Biochemist: The target is a pyridoxamine 5'-phosphate oxidase N-terminal domain-containing protein: MKRDLQGLFGSQRLAVLATQNQGQPYSSLVAFAASEDLEQLFFATTRATRKYANLSSDPRVAMLIDNRSNEAADFRWAMAVTATGKAGEVEGQEREKVLRIYLAKHPHLEDFVSSPSCALLKIRVERYYVATRFQNVIEVHVEP

The starting design, a 75-residue minibinder, is: MKFTREEKKEIVKELEEYLLKFLQSGGSPEDLIYFFLFMVSEHADILTFEGEEEDEDEAIEFFLKTGELLKKALQ

Computed backbone of the complex, before any changes:
Amino acid sequence: MKRDLQGLFGSQRLAVLATQNQGQPYSSLVAFAASEDLEQLFFATTRATRKYANLSSDPRVAMLIDNRSNEAADFRWAMAVTATGKAGEVEGQEREKVLRIYLAKHPHLEDFVSSPSCALLKIRVERYYVATRFQNVIEVHVEP
Amino acid sequence: MKFTREEKKEIVKELEEYLLKFLQSGGSPEDLIYFFLFMVSEHADILTFEGEEEDEDEAIEFFLKTGELLKKALQ
């Protein structure tokens, strides 16, 4: 399972981030990266976005990562993963460490992430929900 | 939530510059498409968040314009 997740996360660049405001869900695209141990997911967004306001008010988030091609083979071979956890902005020395991981995957985003208007976020993952092949879903707990 | 309309417009202009610069860079089609989608998503989120209806119309116009530029860059 860990190796399959690492494969999916290495091959995919964009994910769907779910945030909420007082229960109202909001979905948006983010460019994501993962820690090697899969305990943390990273993304960056402009502070003037709805997703940033939502996660600043309530840090509970979900991220959907998948490899769907929207072709018939998806029903046999596609993998979709939902991570749930809590998001927080990284700063200081931790920011430097996360930034190296993030930019190794997204070198084209250096100017974007370097702007003072941009926040770099980490998700402390609590659970992964992994779907492979149509209707085959398993749950993986990350936190004790 | 604490951003004025003018501050949002300046941030959007910054994102537009990043996108236009990258579309001219000669990157791979996969990199161009990924960067385009991400920047459009950020742009739209800024402009539709606590914004004016006019700002949402501007986001739509931006999507149409940059889509044409992306099409040309992929040729």

Where do they meet?

Structural biologist: Mainly along two binder helices. The first lies against target Asp111, Phe112, Ser115 and Ser117. The second runs from target Arg13, across a nonpolar patch of Leu14, Ala31, Leu109 and Phe112, to the polar Thr45, Thr46, Arg50 and Lys51. All structures and effects on binding here are a prediction model's presumably reasonable guesses, not measurements. Each variant is built on and compared with the best design so far, the reference.

Biochemist: What does Tyr18Ser do in the first helix?

Structural biologist: It comes out about level, so the reference stays. Tyrosine rests against target Asp111 and Phe112, while serine only grazes Asp111. The ring seems dispensable.

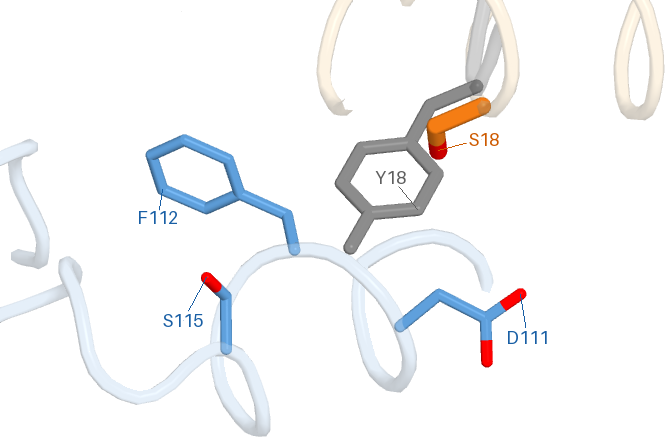
Tyr18Ser, with the old side chain gray, the new one orange, and target Asp111, Phe112 and Ser115 blue. Here and below, any dashes link polar atoms that lie close in one sampled model; the text counts only contacts that most of the models share.

Biochemist: And Phe38Ile, in the second helix?

Structural biologist: The calculation has no real preference, and phenylalanine stays. Isoleucine keeps target Val30 and Ala31 but trades Leu109 and Phe112 for Leu14. Another hydrophobic shape can apparently serve this patch.

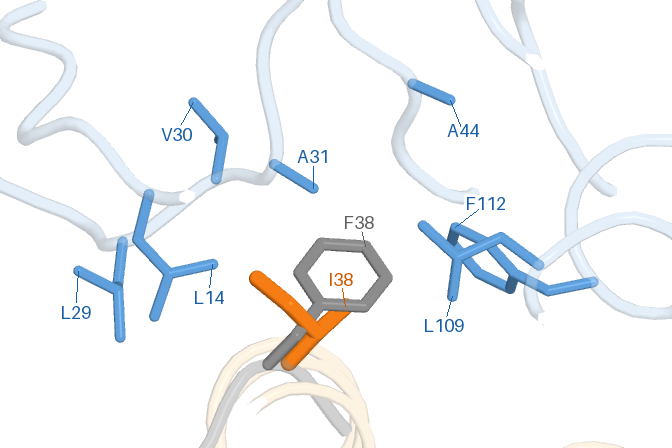
Phe38Ile among target Leu14, Val30, Ala31, Leu109 and Phe112.

Biochemist: What about Glu14Asn, in the first helix?

Structural biologist: It is strongly disfavored. Glutamate hydrogen-bonds to target Ser115, and with asparagine the binder cannot be placed reliably. The shorter, neutral side chain may fail to reach, but that is an inference.

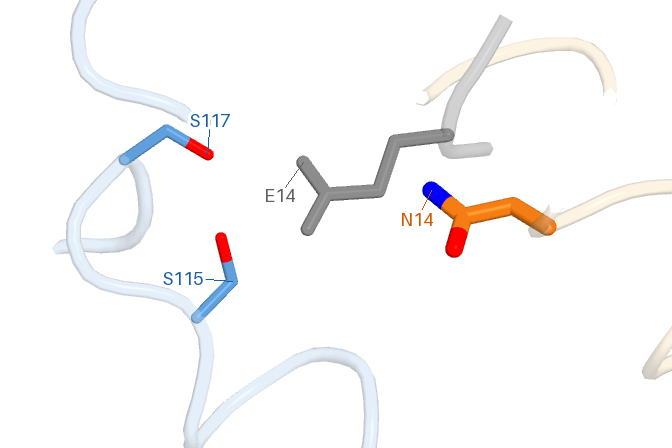
Glu14Asn laid onto the reference pose, near target Ser115 and Ser117.

Biochemist: How do Phe3Leu, Asp31Glu and Tyr34Met fare together?

Structural biologist: They are inferior by the score. In the binder's opening loop, Leu3 keeps target Ala48 but loses Arg47. In the second helix, Glu31 exchanges a salt bridge to target Arg13 for a hydrogen bond to His108. Met34 still meets target Arg13 and Leu14, but lacks tyrosine's hydrogen bond to His106. Any of these losses could matter.

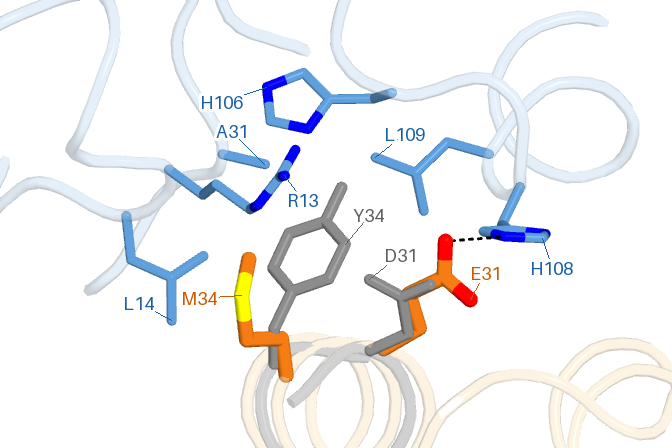
Tyr34Met and Asp31Glu with target Arg13, Leu14, His106 and His108.

Biochemist: What happens with Phe38Arg?

Structural biologist: The calculation heavily disfavors it, and no dependable arrangement emerges. Since isoleucine is tolerated here, the likely problem is burying a charge against target Val30, Ala31, Leu109 and Phe112.

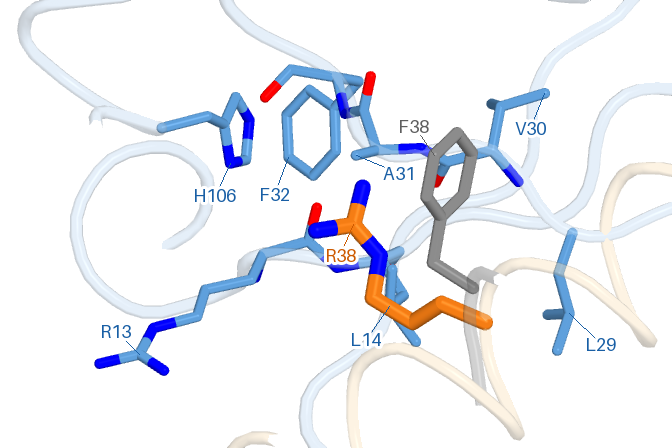
Phe38Arg laid onto the reference pose, near target Leu14, Val30, Ala31 and His106.

Biochemist: And its neighbor, Met39Ile?

Structural biologist: That is superior by the score and becomes the reference. Methionine lies against target Phe112, whereas isoleucine has no persistent target contact, and binder Phe38 loses target Val30. The contacts do not explain the gain.

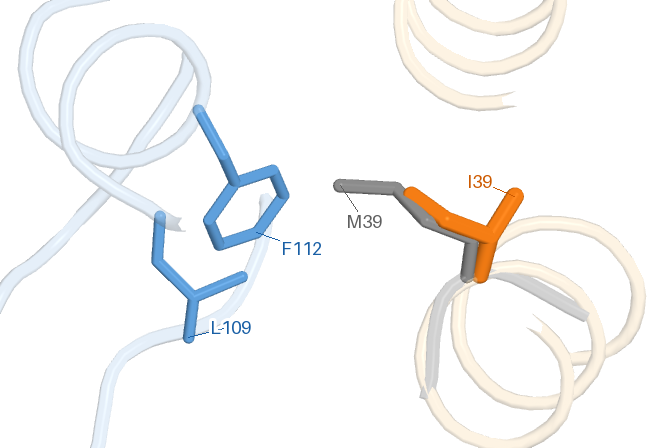
Met39Ile beside target Leu109 and Phe112.

Biochemist: With Ile39 in place, what does Phe3Met do?

Structural biologist: It is disfavored. Methionine still meets target Arg47 and Ala48, though binder Ile46 loses target Thr46. A flat, rigid ring may support this target loop better than a flexible chain.

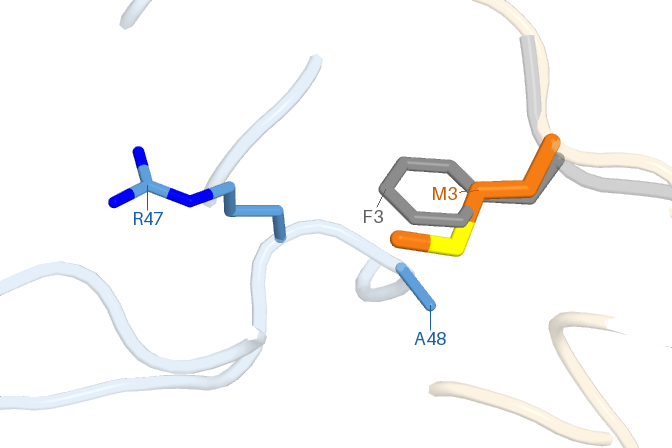
Phe3Met against target Arg47 and Ala48.

Biochemist: What about Tyr18Met, His43Ile and Phe49Tyr?

Structural biologist: The calculation favors this variant, and all three changes enter the reference. Met18 preserves the packing against target Asp111 and Phe112. Tyr49, in the loop after the second helix, keeps target Thr49, Arg50 and Ala53. Binder position 43 has no lasting target contact either way. Elsewhere, binder Glu30 gains a backbone hydrogen bond to target Arg13, and binder Ser41 meets target Leu29. The helix may sit better, but no single change can be credited.

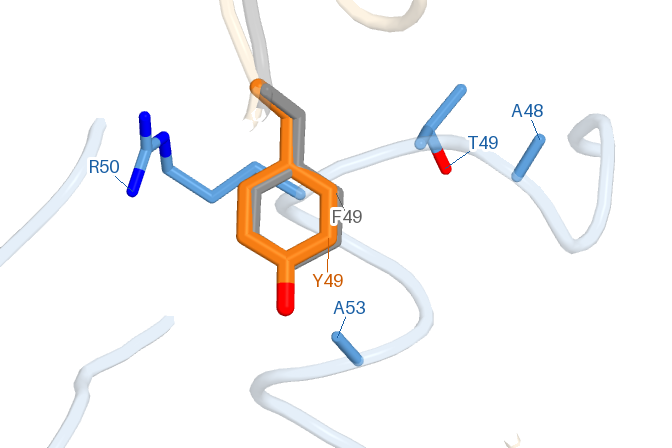
Phe49Tyr with target Thr49, Arg50 and Ala53.

Biochemist: How about Glu6Lys, Ile11Leu and Phe35Ile?

Structural biologist: By the score, that combination is inferior. Binder position 6 stays off the interface. Ile11, in the first helix, nestles against target Thr46 and Ser117, which leucine only brushes. Ile35 retains phenylalanine's partners, target His108 and Leu109. Looser packing at position 11 is one possible cause.

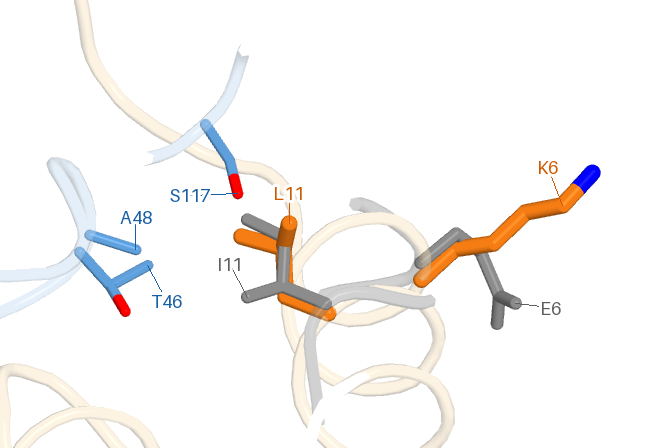
Ile11Leu and Glu6Lys, with target Thr46, Ala48 and Ser117.

Biochemist: And Phe38Tyr, Ser41Lys and Glu42Phe, all in the second helix?

Structural biologist: They are strongly disfavored, leaving the binder's placement uncertain. In the reference, Glu42 hydrogen-bonds to target Thr45 and Thr46 and forms a salt bridge with Lys51. Phenylalanine can do neither. Tyr38 also brings a hydroxyl to the nonpolar patch, and Lys41 a charge beside target Leu29, so each is suspect.

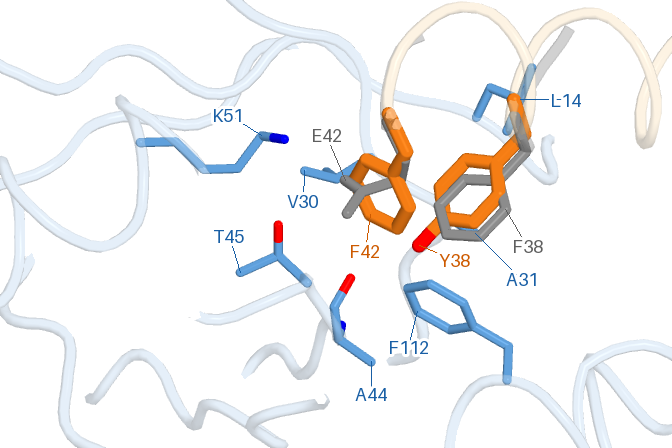
Glu42Phe and Phe38Tyr laid onto the reference pose, near target Ala31, Thr45, Lys51 and Phe112.

Biochemist: What comes of Ile11Met, Ile39Leu and Glu50Gln?

Structural biologist: The result is inferior to the reference. Yet Met11 adds target Ala48, Leu39 sits more fully against target Phe112, and Gln50 hydrogen-bonds to the backbone of target Ala48, whereas the loop's glutamate only skims target Arg50. These contacts do not account for the decline, and touching more of the target need not improve a design.

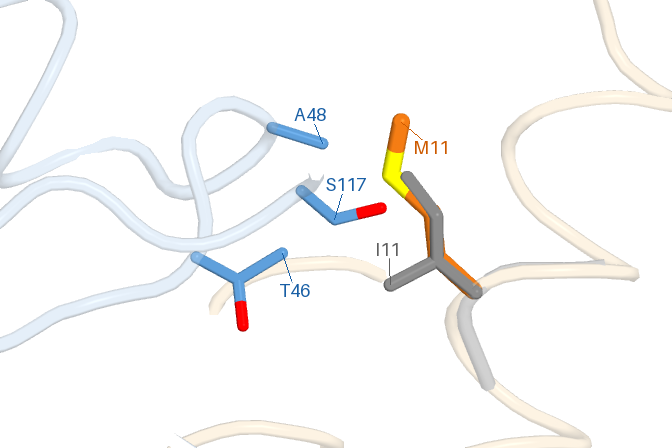
Ile11Met beside target Thr46, Ala48 and Ser117.

Biochemist: What does Glu6Lys do alone?

Structural biologist: It roughly ties and is not kept. Neither side chain engages the target. That points to Ile11Leu, Phe35Ile or both as the cost in the earlier combination.

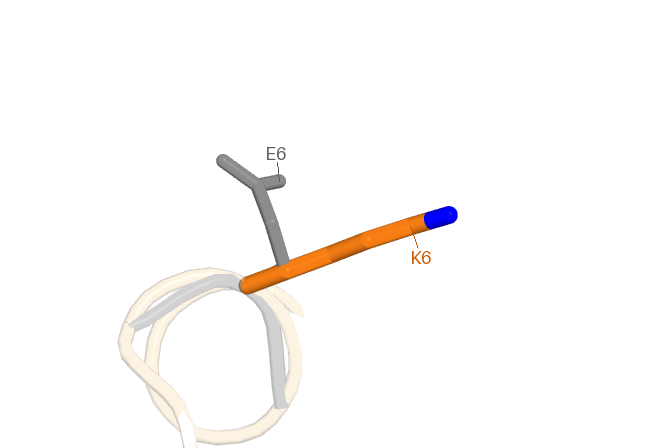
Glu6Lys, with no target residue close enough to draw.

Biochemist: And Ile11His, Lys21Asn and Asp31Glu?

Structural biologist: The calculation disfavors them. His11 keeps target Thr46 and Ser117, and Asn21 gives up only a glancing contact with target Asp111. Glu31 keeps target His108 but loses the Arg13 salt bridge, and binder Glu30 also lets go of that arginine. Both variants containing Glu31 lose this bridge, suggesting that aspartate's length suits it, though neither isolates the change.

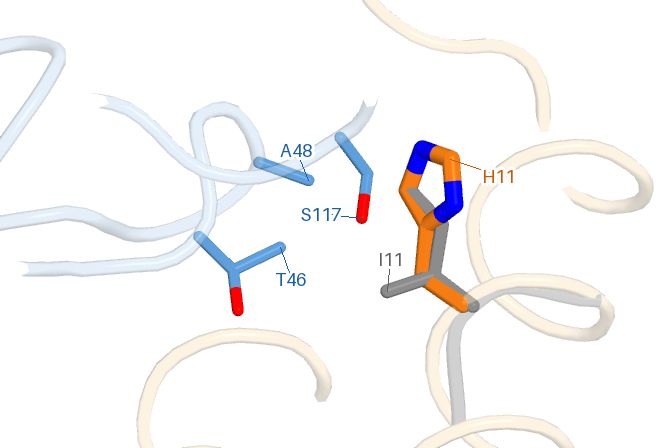
Ile11His with target Thr46, Ala48 and Ser117.

Biochemist: How do Phe3Asp, Tyr34His and Tyr49Leu compare?

Structural biologist: They are far inferior by the score. Asp3 loses target Arg47 and Ala48, His34 loses target His106, and Leu49 retains only target Arg50. Packing thins at separate parts of the interface, and those costs may add up.

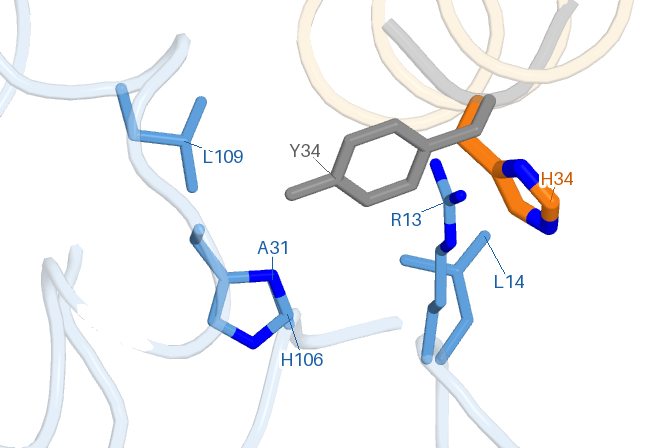
Tyr34His near target Arg13, Leu14 and His106.

Biochemist: What about Glu14Asn, Tyr34Trp and Asp45Met?

Structural biologist: This set is sharply disfavored. Asn14 loses target Ser115, and Trp34 exchanges target His106 for Leu109. Asp45, late in the second helix, hydrogen-bonds to target Tyr26 and the Arg50 backbone and pairs with Lys51, while methionine offers only packing. Glu14Asn is already very costly alone, so the other changes' share is unclear.

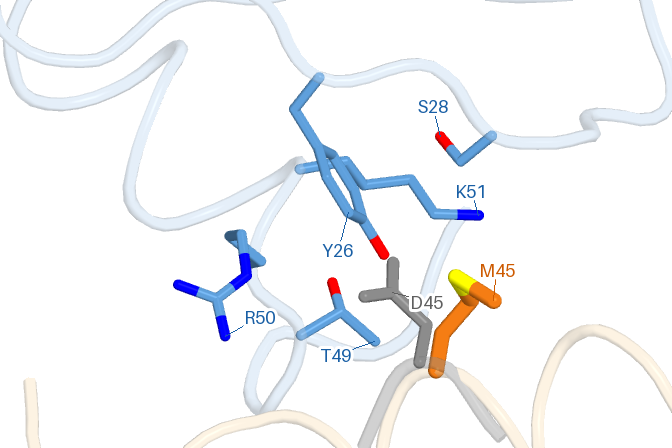
Asp45Met among target Tyr26, Ser28, Thr49, Arg50 and Lys51.

Biochemist: And Leu15Arg, Tyr34Leu and Glu42Ser?

Structural biologist: The score rates them much inferior. Arg15, in the first helix, keeps target Phe112 and adds hydrogen bonds to Thr46 and Ser117. But Leu34 retains only target Arg13, and the short Ser42 loses glutamate's network with target Thr45, Thr46 and Lys51. The new bonds apparently do not compensate.

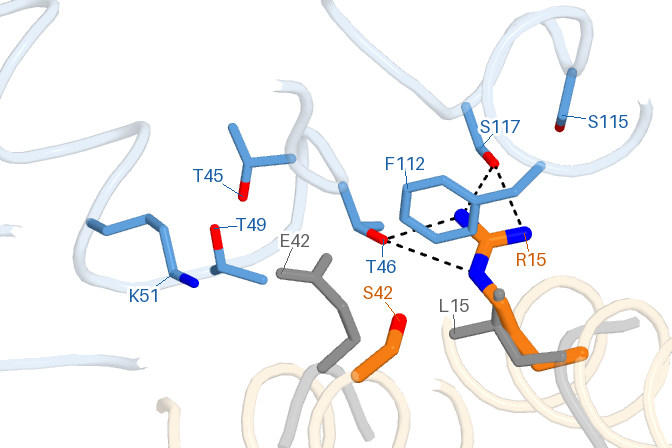
Glu42Ser and Leu15Arg with target Thr45, Thr46, Lys51, Phe112 and Ser117.

Biochemist: What happens with Phe3Trp, Tyr34Met and Thr48Tyr?

Structural biologist: They are disfavored by a wide margin. Trp3 adds a hydrogen bond to the backbone of target Arg47, but Met34 loses target His106. At the second helix's end, Tyr48 loses the bond from its backbone to target Arg50, perhaps because the bulky ring shifts the chain.

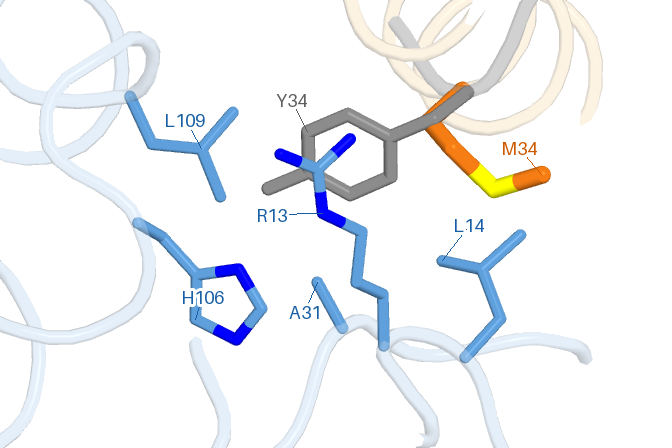
Tyr34Met beside target Arg13, Leu14 and His106.

Biochemist: Which design is best overall?

Structural biologist: The one carrying Tyr18Met, Met39Ile, His43Ile and Phe49Tyr. It is far superior to the start by the score, and its interface is confidently predicted. Its sequence is: MKFTREEKKEIVKELEEMLLKFLQSGGSPEDLIYFFLFIVSEIADILTYEGEEEDEDEAIEFFLKTGELLKKALQ

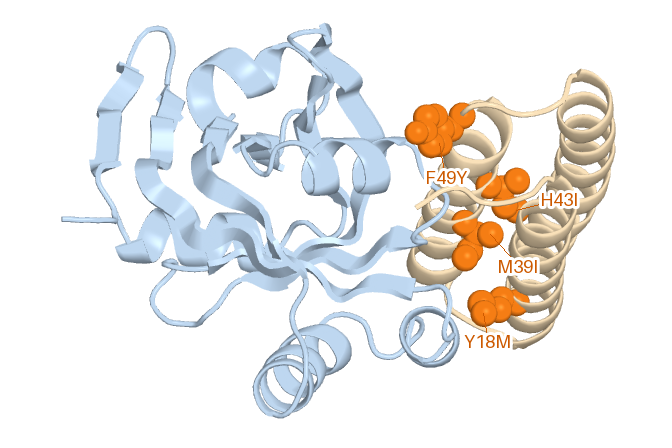
The whole final complex, with the target pale blue, the binder pale orange and the side chains that differ from the start as orange spheres.

Biochemist: So what does this target want from a binder?

Structural biologist: The predictions favor a hydrophobic center flanked by well-placed polar groups. Binder position 38 takes phenylalanine or isoleucine against the nonpolar patch. Around it, they favor keeping the binder's acids: Glu14 for target Ser115, Asp31 for target Arg13, and Glu42 and Asp45 around target Lys51. Of these, only Glu14 is tested alone.

They also favor phenylalanine at binder position 3, isoleucine at 39 and, on evidence from combined changes, isoleucine at 11, an aromatic ring at 49 and tyrosine at 34, where every replacement loses the hydrogen bond to target His106. Binder positions 6 and 18 look more permissive. By these predictions, avoid putting charge in the nonpolar patch, shortening or removing the acidic side chains, and trading established contacts for new ones simply because they touch more of the target.